Client: My target is a CarD C-terminal domain-containing protein from the Microgenomates group, possibly just one domain: MYISNKTEIGTKLIEKGVVYEVFKILKQKLQDQDKEERIIHYKPYFKNVYNNTLICSIPESSILSCNLRTPASKEEIRELFFYLSVKSKKNKELDIDDASAILSLNNIRETAYVIRKYWKESLKKGIDFKKSKKDLLKKAIDMIIEEVALVTKTSPDGAREKITSALNSH

The starting nanobody is: QVQLVESGGGLVQPGGSLRLSCVDSRSLSRYYLLNWYRQAPGKERELVAALDSYDDEFYADSVKGRFTISRDNAKNTVYLQMRDLKPEDTAVYYCNLRPRSTGRQTPWGQGTQVTVSS

A model of the two together, with the target as the first chain:
Amino acid sequence: MYISNKTEIGTKLIEKGVVYEVFKILKQKLQDQDKEERIIHYKPYFKNVYNNTLICSIPESSILSCNLRTPASKEEIRELFFYLSVKSKKNKELDIDDASAILSLNNIRETAYVIRKYWKESLKKGIDFKKSKKDLLKKAIDMIIEEVALVTKTSPDGAREKITSALNSH
Amino acid sequence: QVQLVESGGGLVQPGGSLRLSCVDSRSLSRYYLLNWYRQAPGKERELVAALDSYDDEFYADSVKGRFTISRDNAKNTVYLQMRDLKPEDTAVYYCNLRPRSTGRQTPWGQGTQVTVSS
Repeated sequence: MYISNKTEIGTKLIEKGVVYEVFKILKQKLQDQDKEERIIHYKPYFKNVYNNTLICSIPESSILSCNLRTPASKEEIRELFFYLSVKSKKNKELDIDDASAILSLNNIRETAYVIRKYWKESLKKGIDFKKSKKDLLKKAIDMIIEEVALVTKTSPDGAREKITSALNSH
Repeated sequence: QVQLVESGGGLVQPGGSLRLSCVDSRSLSRYYLLNWYRQAPGKERELVAALDSYDDEFYADSVKGRFTISRDNAKNTVYLQMRDLKPEDTAVYYCNLRPRSTGRQTPWGQGTQVTVSS
């Protein structure tokens, strides 16, 4: 288990494709317990006009149950790009319900599987590629952009360009 | 004690074949991605083959068509079958198995030496 015992200001957390940054930690005594608990406050790291004022808070003990995770490592992102850029020998189709379930896992590697399968299917089927799968492919790509941007130290637009380039390389 | 054990390397002539094995004491189902890396002297470690949990196979361009990755779940073993070996394939080969959770890395094993000499 690689859960840190201590969250710090500046810690990055990921959920549903959004990178958050912890900016404040307050101690609070729980009514039913004789000990203090740390309340972490976090906000979107990549700001835009729609999320500029968003602030979230939870007890530190709730991070995992709220499906928040730490970012992938540089090595894991390198492996992601290898995975996105090379052809596979098997082309089993991915059902839309299975793809949706996979995306709910909040796992960059599982999300990458959906991206690869639907990207390849979209190229094969062209205009016959279903709208529902096209929408899910777009969502899946959007779900990894900020994390890739964070780890590679580039903008979200730059990360999107890198991801698209990897997918087009073979 | 090493959690992953690579084996099957050796000295081989160009055009020869070797099969590498990587054994884990635990079920392979716990991993998202099964990787083979290699590292030649003075170079950075590079990913040469991968097998995902959906049995899709991936290869670096330098080994495509010559290497085959596979697994045997009953033996908790990942294989790398190498054919038509070339002097540039000379390296220490490592397996590295990635769990589904991000930010965690399985420790590197000792690796297995592959030497291709004319």

How does it sit?

Consultant: All structures and outcomes here are computed, not measured. Numbering runs sequentially along each chain, without an antibody scheme.

The binder's Tyr32 in CDR1 rests against target Arg109 and Glu110. In CDR2, Asp52 and Tyr54 hydrogen-bond to target Tyr83 and Glu110 respectively, while Phe58 covers a patch around target Phe82, Tyr83 and Val86. In CDR3, Arg98 and Arg100 form salt bridges with target Glu79 and Glu110 respectively.

Client: What do D55N in CDR2 and R100K in CDR3 do?

Consultant: The mutant ranks about level, so the start remains the current lead. Lys100 loses arginine's salt bridge to target Glu110 and the backbone hydrogen bond to target Asn107. Asn55 only grazes target Lys90, which binder Asp56 now contacts. The lost interactions seem dispensable or compensated.

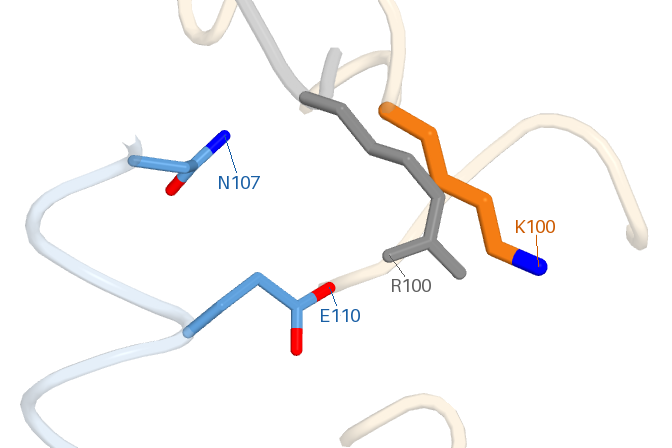
R100K near target Asn107 and Glu110, with the old side chain gray, the new one orange and target residues blue. These views use one predicted model apiece and draw its polar contacts as dashes; a bond that most other predictions lack is treated as absent in the text.

Client: What about Y32E, Y54F and R98Y, one in each CDR?

Consultant: Together they are predicted to diminish binding. They remove the ring lying against target Arg109 and Glu110, the hydroxyl available to Glu110, and the charge paired with target Glu79. The mutant has no reliable placement, so its new contacts are unknown.

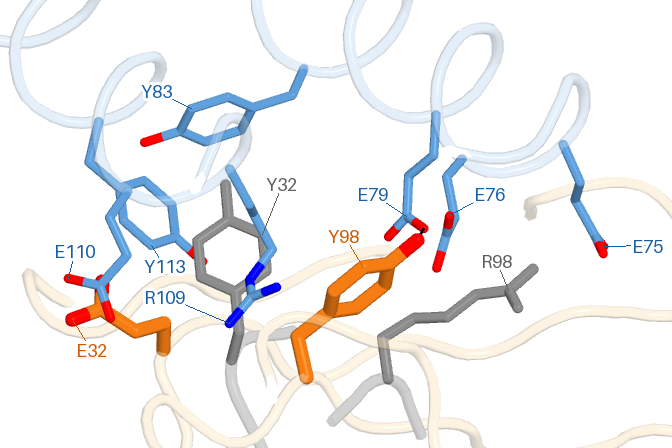
R98Y and Y32E with target Glu79, Arg109 and Glu110.

Client: And R98Q alone?

Consultant: It comes out behind in the prediction, with no dependable binding geometry. Neutral glutamine cannot keep the salt bridge to target Glu79. That pairing probably outweighs any repulsion between binder Arg98 and nearby target Arg109.

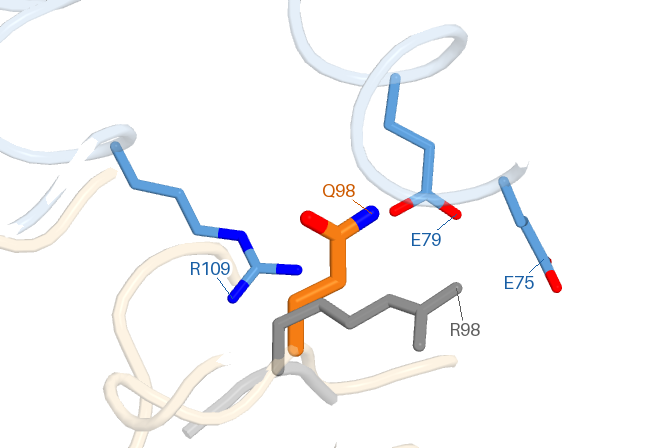
R98Q with target Glu75, Glu79 and Arg109.

Client: How does Y32L with D55F fare?

Consultant: This is expected to be a weaker binder, and its position is uncertain. Leucine offers no flat ring to target Arg109, and phenylalanine removes a negative charge beside target Lys90. Either could be responsible.

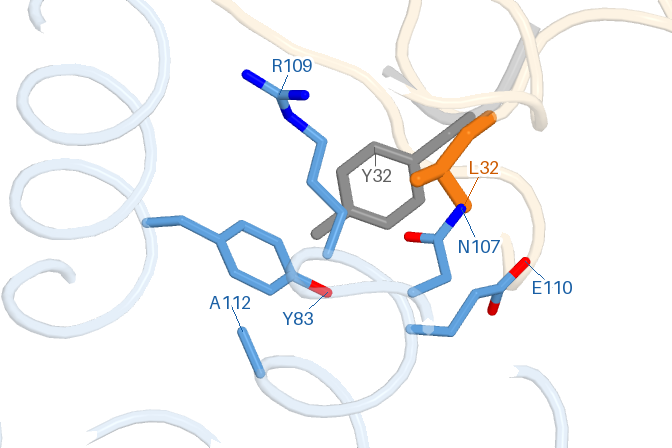
Y32L with target Tyr83, Arg109 and Glu110.

Client: What happens with Q105R in CDR3?

Consultant: The prediction is essentially unchanged. Binder Gln105 has no consistent partner, whereas Arg105 forms a salt bridge with target Glu75. The pair may only repay the cost of shedding water and ordering a flexible side chain. The change is not kept.

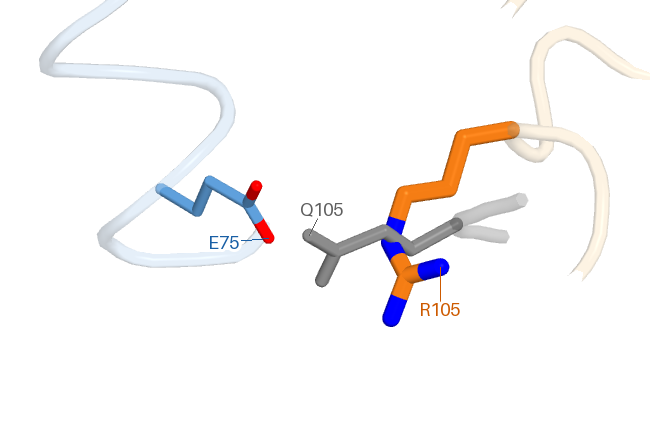
Q105R with target Glu75.

Client: And Y32L with Y54K?

Consultant: That mutant ranks lower, and its contacts cannot be resolved. Lysine could in principle pair with target Glu110, but it gives up the ring resting on target Tyr113. Binder position 32 also loses its ring, so the effects are entangled.

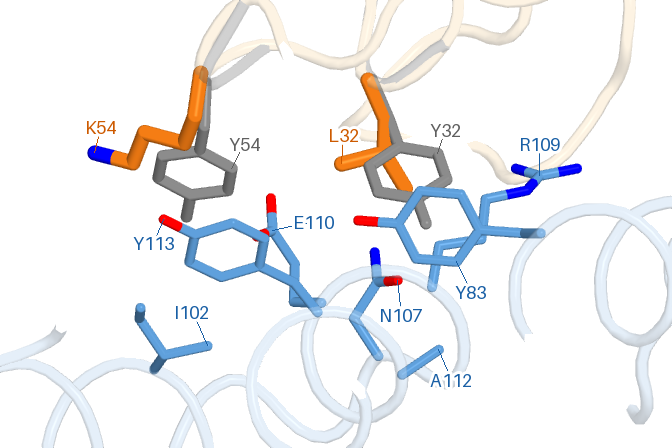
Y54K and Y32L laid onto the earlier design's pose, near target Arg109, Glu110 and Tyr113.

Client: What about Y32I and Y54L, plus R104M in CDR3?

Consultant: Predicted binding weakens, with no clear docking arrangement. Binder Arg104 only brushes target Tyr2 and Glu76, so the lost tyrosines are likelier culprits. Branched aliphatic side chains supply neither their flat faces nor their hydroxyls.

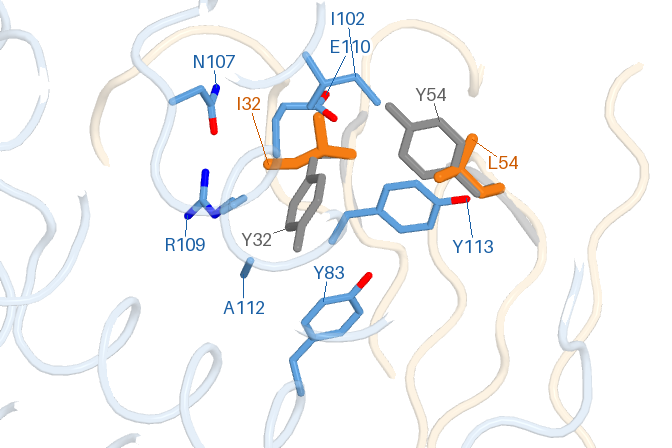
Y54L and Y32I superimposed on the earlier design's pose, near target Arg109, Glu110 and Tyr113.

Client: What does Y32F do alone?

Consultant: It is predicted to boost binding greatly, and becomes the current lead. Phe32 keeps the contacts with target Arg109 and Glu110 and adds target Tyr83, while binder Asn35 gains a hydrogen bond to target Glu79. Only a hydroxyl is removed, suggesting that this site suits an aromatic ring but accommodates a polar tip poorly.

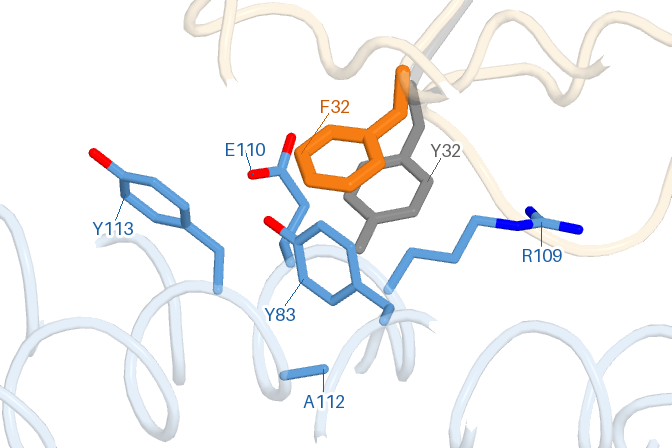
Y32F with target Tyr83, Arg109, Glu110 and Tyr113.

Client: How about Y54R with the CDR3 changes T102R and Q105K?

Consultant: The mutant ranks far below the current lead and has no trustworthy placement. Binder Thr102 and Gln105 have little contact to lose, but Tyr54 engages target Glu110 and Tyr113. Losing that ring may hurt, as may adding positive charge near an arginine-bearing surface.

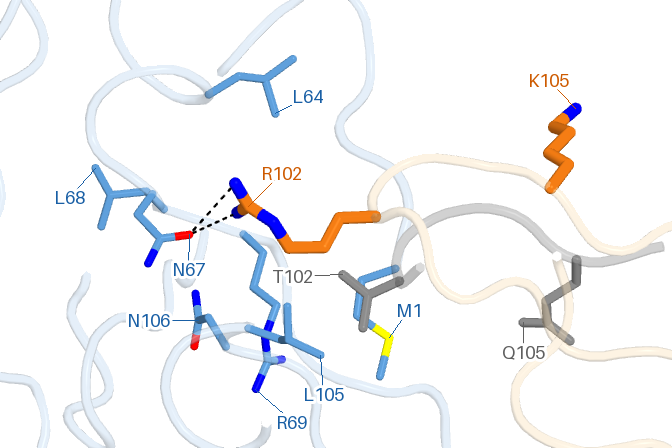
T102R and Q105K with target Met1, Arg69 and Asn106.

Client: And D52F, Y54L and Y59K, all in CDR2?

Consultant: They come out far behind in the prediction, leaving the new contacts undefined. Phe52 and Leu54 cannot supply side-chain hydrogen bonds to target Tyr83 and Glu110. That plausibly matters more than replacing Tyr59, which merely skims target Phe82 and Val86.

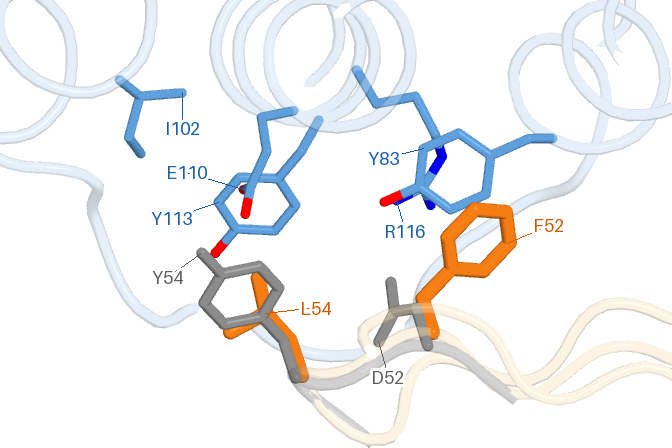
Y54L and D52F laid onto the earlier design's pose, near target Tyr83, Glu110 and Tyr113.

Client: What of Y54F with F58W?

Consultant: A much weaker binder is expected, with no settled orientation. Phe54 lacks the hydroxyl for target Glu110, and the larger Trp58 may crowd the patch at target Phe82, Tyr83 and Val86. Keeping both positions aromatic is apparently not enough.

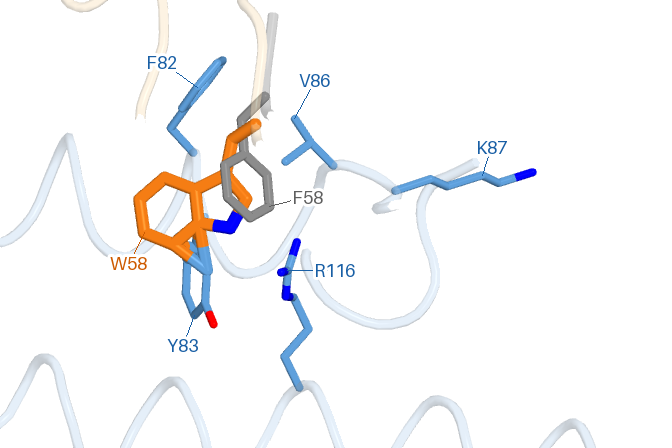
F58W with target Phe82, Tyr83, Val86 and Arg116.

Client: How do D56E and F58L in CDR2 fare with S101D in CDR3?

Consultant: They come out ahead in the prediction, and all join the current lead. Glu56 keeps aspartate's salt bridge to target Arg116 and adds hydrogen bonds to target Ser88 and the backbone of Lys89 and Lys90, probably through its longer reach. Leu58 still covers the hydrophobic patch but leaves target Arg116. Asp101, like serine, makes only glancing contact, while binder Thr102 now meets target Arg109. Glu56 is a plausible contributor, though no mutant isolates it.

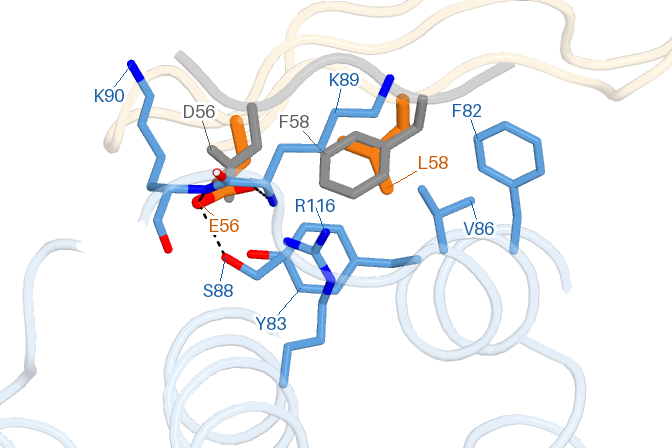
D56E and F58L with target Phe82, Ser88, Lys89, Lys90 and Arg116.

Client: What about P99F and R104L in CDR3?

Consultant: This mutant ranks higher and becomes the current lead. Both positions keep their partners: Phe99 has the backbone hydrogen bond to target Arg109, and Leu104 lies against target Tyr2.

Elsewhere, binder Leu33 gains contact with target Glu79, and binder Arg100 adds a backbone hydrogen bond to target Arg109. Binder Arg98 meets target Glu76 and no longer sits close to the like-charged Arg109, although it and binder Tyr37 lose some packing against Glu79. The benefit may therefore come from the loop resettling.

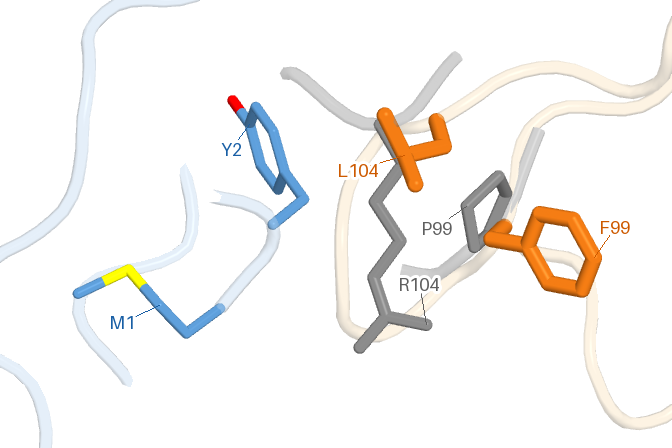
R104L and P99F with target Met1 and Tyr2.

Client: And L33V in CDR1, with A50S and D55I in CDR2?

Consultant: These are predicted to diminish binding sharply, and no credible arrangement emerges. Shorter valine may miss target Glu79 and Tyr83, which Leu33 reaches. Binder Ala50 and Asp55 hardly contact the target, but their replacements could contribute too.

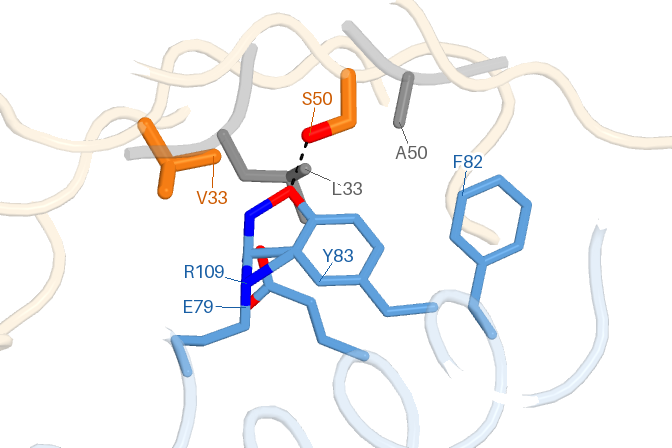
L33V and A50S with target Glu79, Phe82 and Tyr83.

Client: What does F32Y with D55Y do?

Consultant: It ranks far lower and cannot be placed reliably. The hydroxyl returns to a ring nestled among target Tyr83, Arg109, Glu110 and Tyr113. A penalty there fits the earlier Y32F result, though a bulky Tyr55 near target Lys90 may add to it.

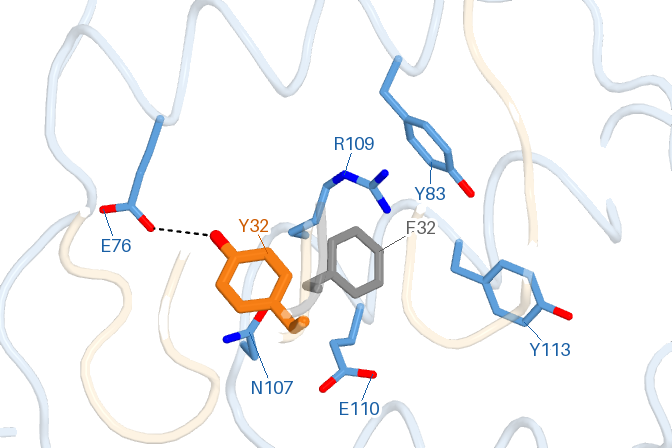
F32Y with target Tyr83, Arg109, Glu110 and Tyr113.

Client: How about F32L, L33I and A50Y?

Consultant: That mutant falls far behind in the prediction. Of the target residues around Phe32, Leu32 retains only Arg109. Ile33 trades target Tyr83 for Arg109, while Tyr50 spreads over target Glu79, Phe82 and Tyr83. Binder Asp52 loses its hold on Tyr83, and binder Phe99 its backbone bond to Arg109. The new packing seems to displace more useful interactions.

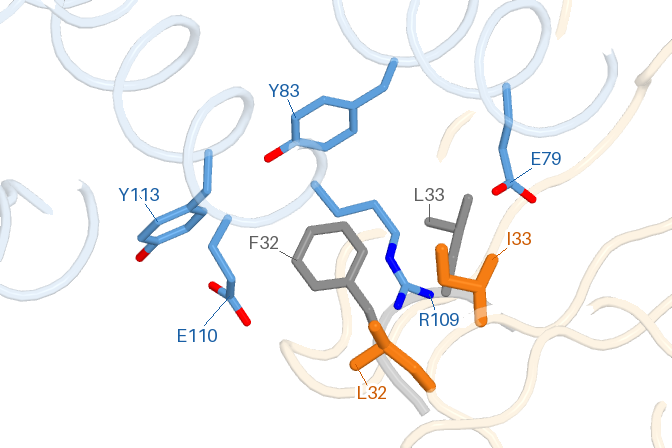
F32L and L33I with target Glu79, Tyr83 and Arg109.

Client: Which design is best overall?

Consultant: The one carrying Y32F, D56E, F58L, P99F, S101D and R104L. It is expected to be a far stronger binder than the start, with a well-defined modelled interface. Its sequence is: QVQLVESGGGLVQPGGSLRLSCVDSRSLSRYFLLNWYRQAPGKERELVAALDSYDEELYADSVKGRFTISRDNAKNTVYLQMRDLKPEDTAVYYCNLRFRDTGLQTPWGQGTQVTVSS

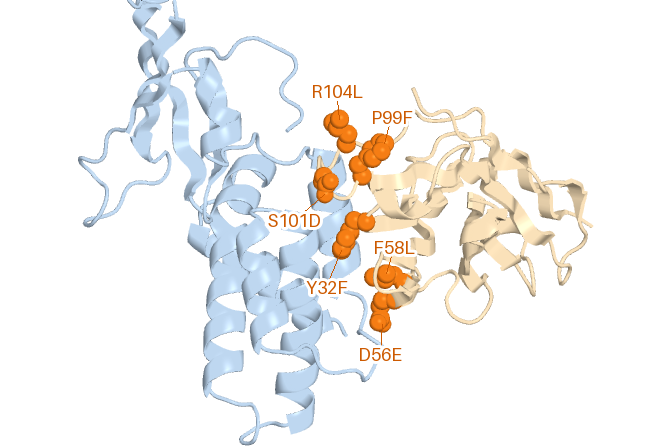
The whole final complex, with the target pale blue, the binder pale orange and side chains that differ from the start as orange spheres.

Client: So what does this target want from a binder?

Consultant: Most clearly, the predictions favor phenylalanine at binder position 32, against target Tyr83, Arg109, Glu110 and Tyr113, and a positive Arg98 paired with target Glu79. Single changes support both.

Combined changes suggest keeping binder Asp52 and Tyr54 for hydrogen bonds to target Tyr83 and Glu110, with leucines at binder positions 33 and 58 packing around Tyr83. They also favor a Glu56 that reaches the target's Ser88 to Lys90 loop, and a CDR3 carrying Phe99 and Leu104 whose backbone engages target Arg109.

The predictions argue against a hydroxyl at binder position 32 or neutralizing position 98. More tentatively, they disfavor aliphatic residues at 32, replacing Tyr54, and extra bulk at 50 or 58. An added peripheral salt bridge, as at 105, brings no evident predicted gain.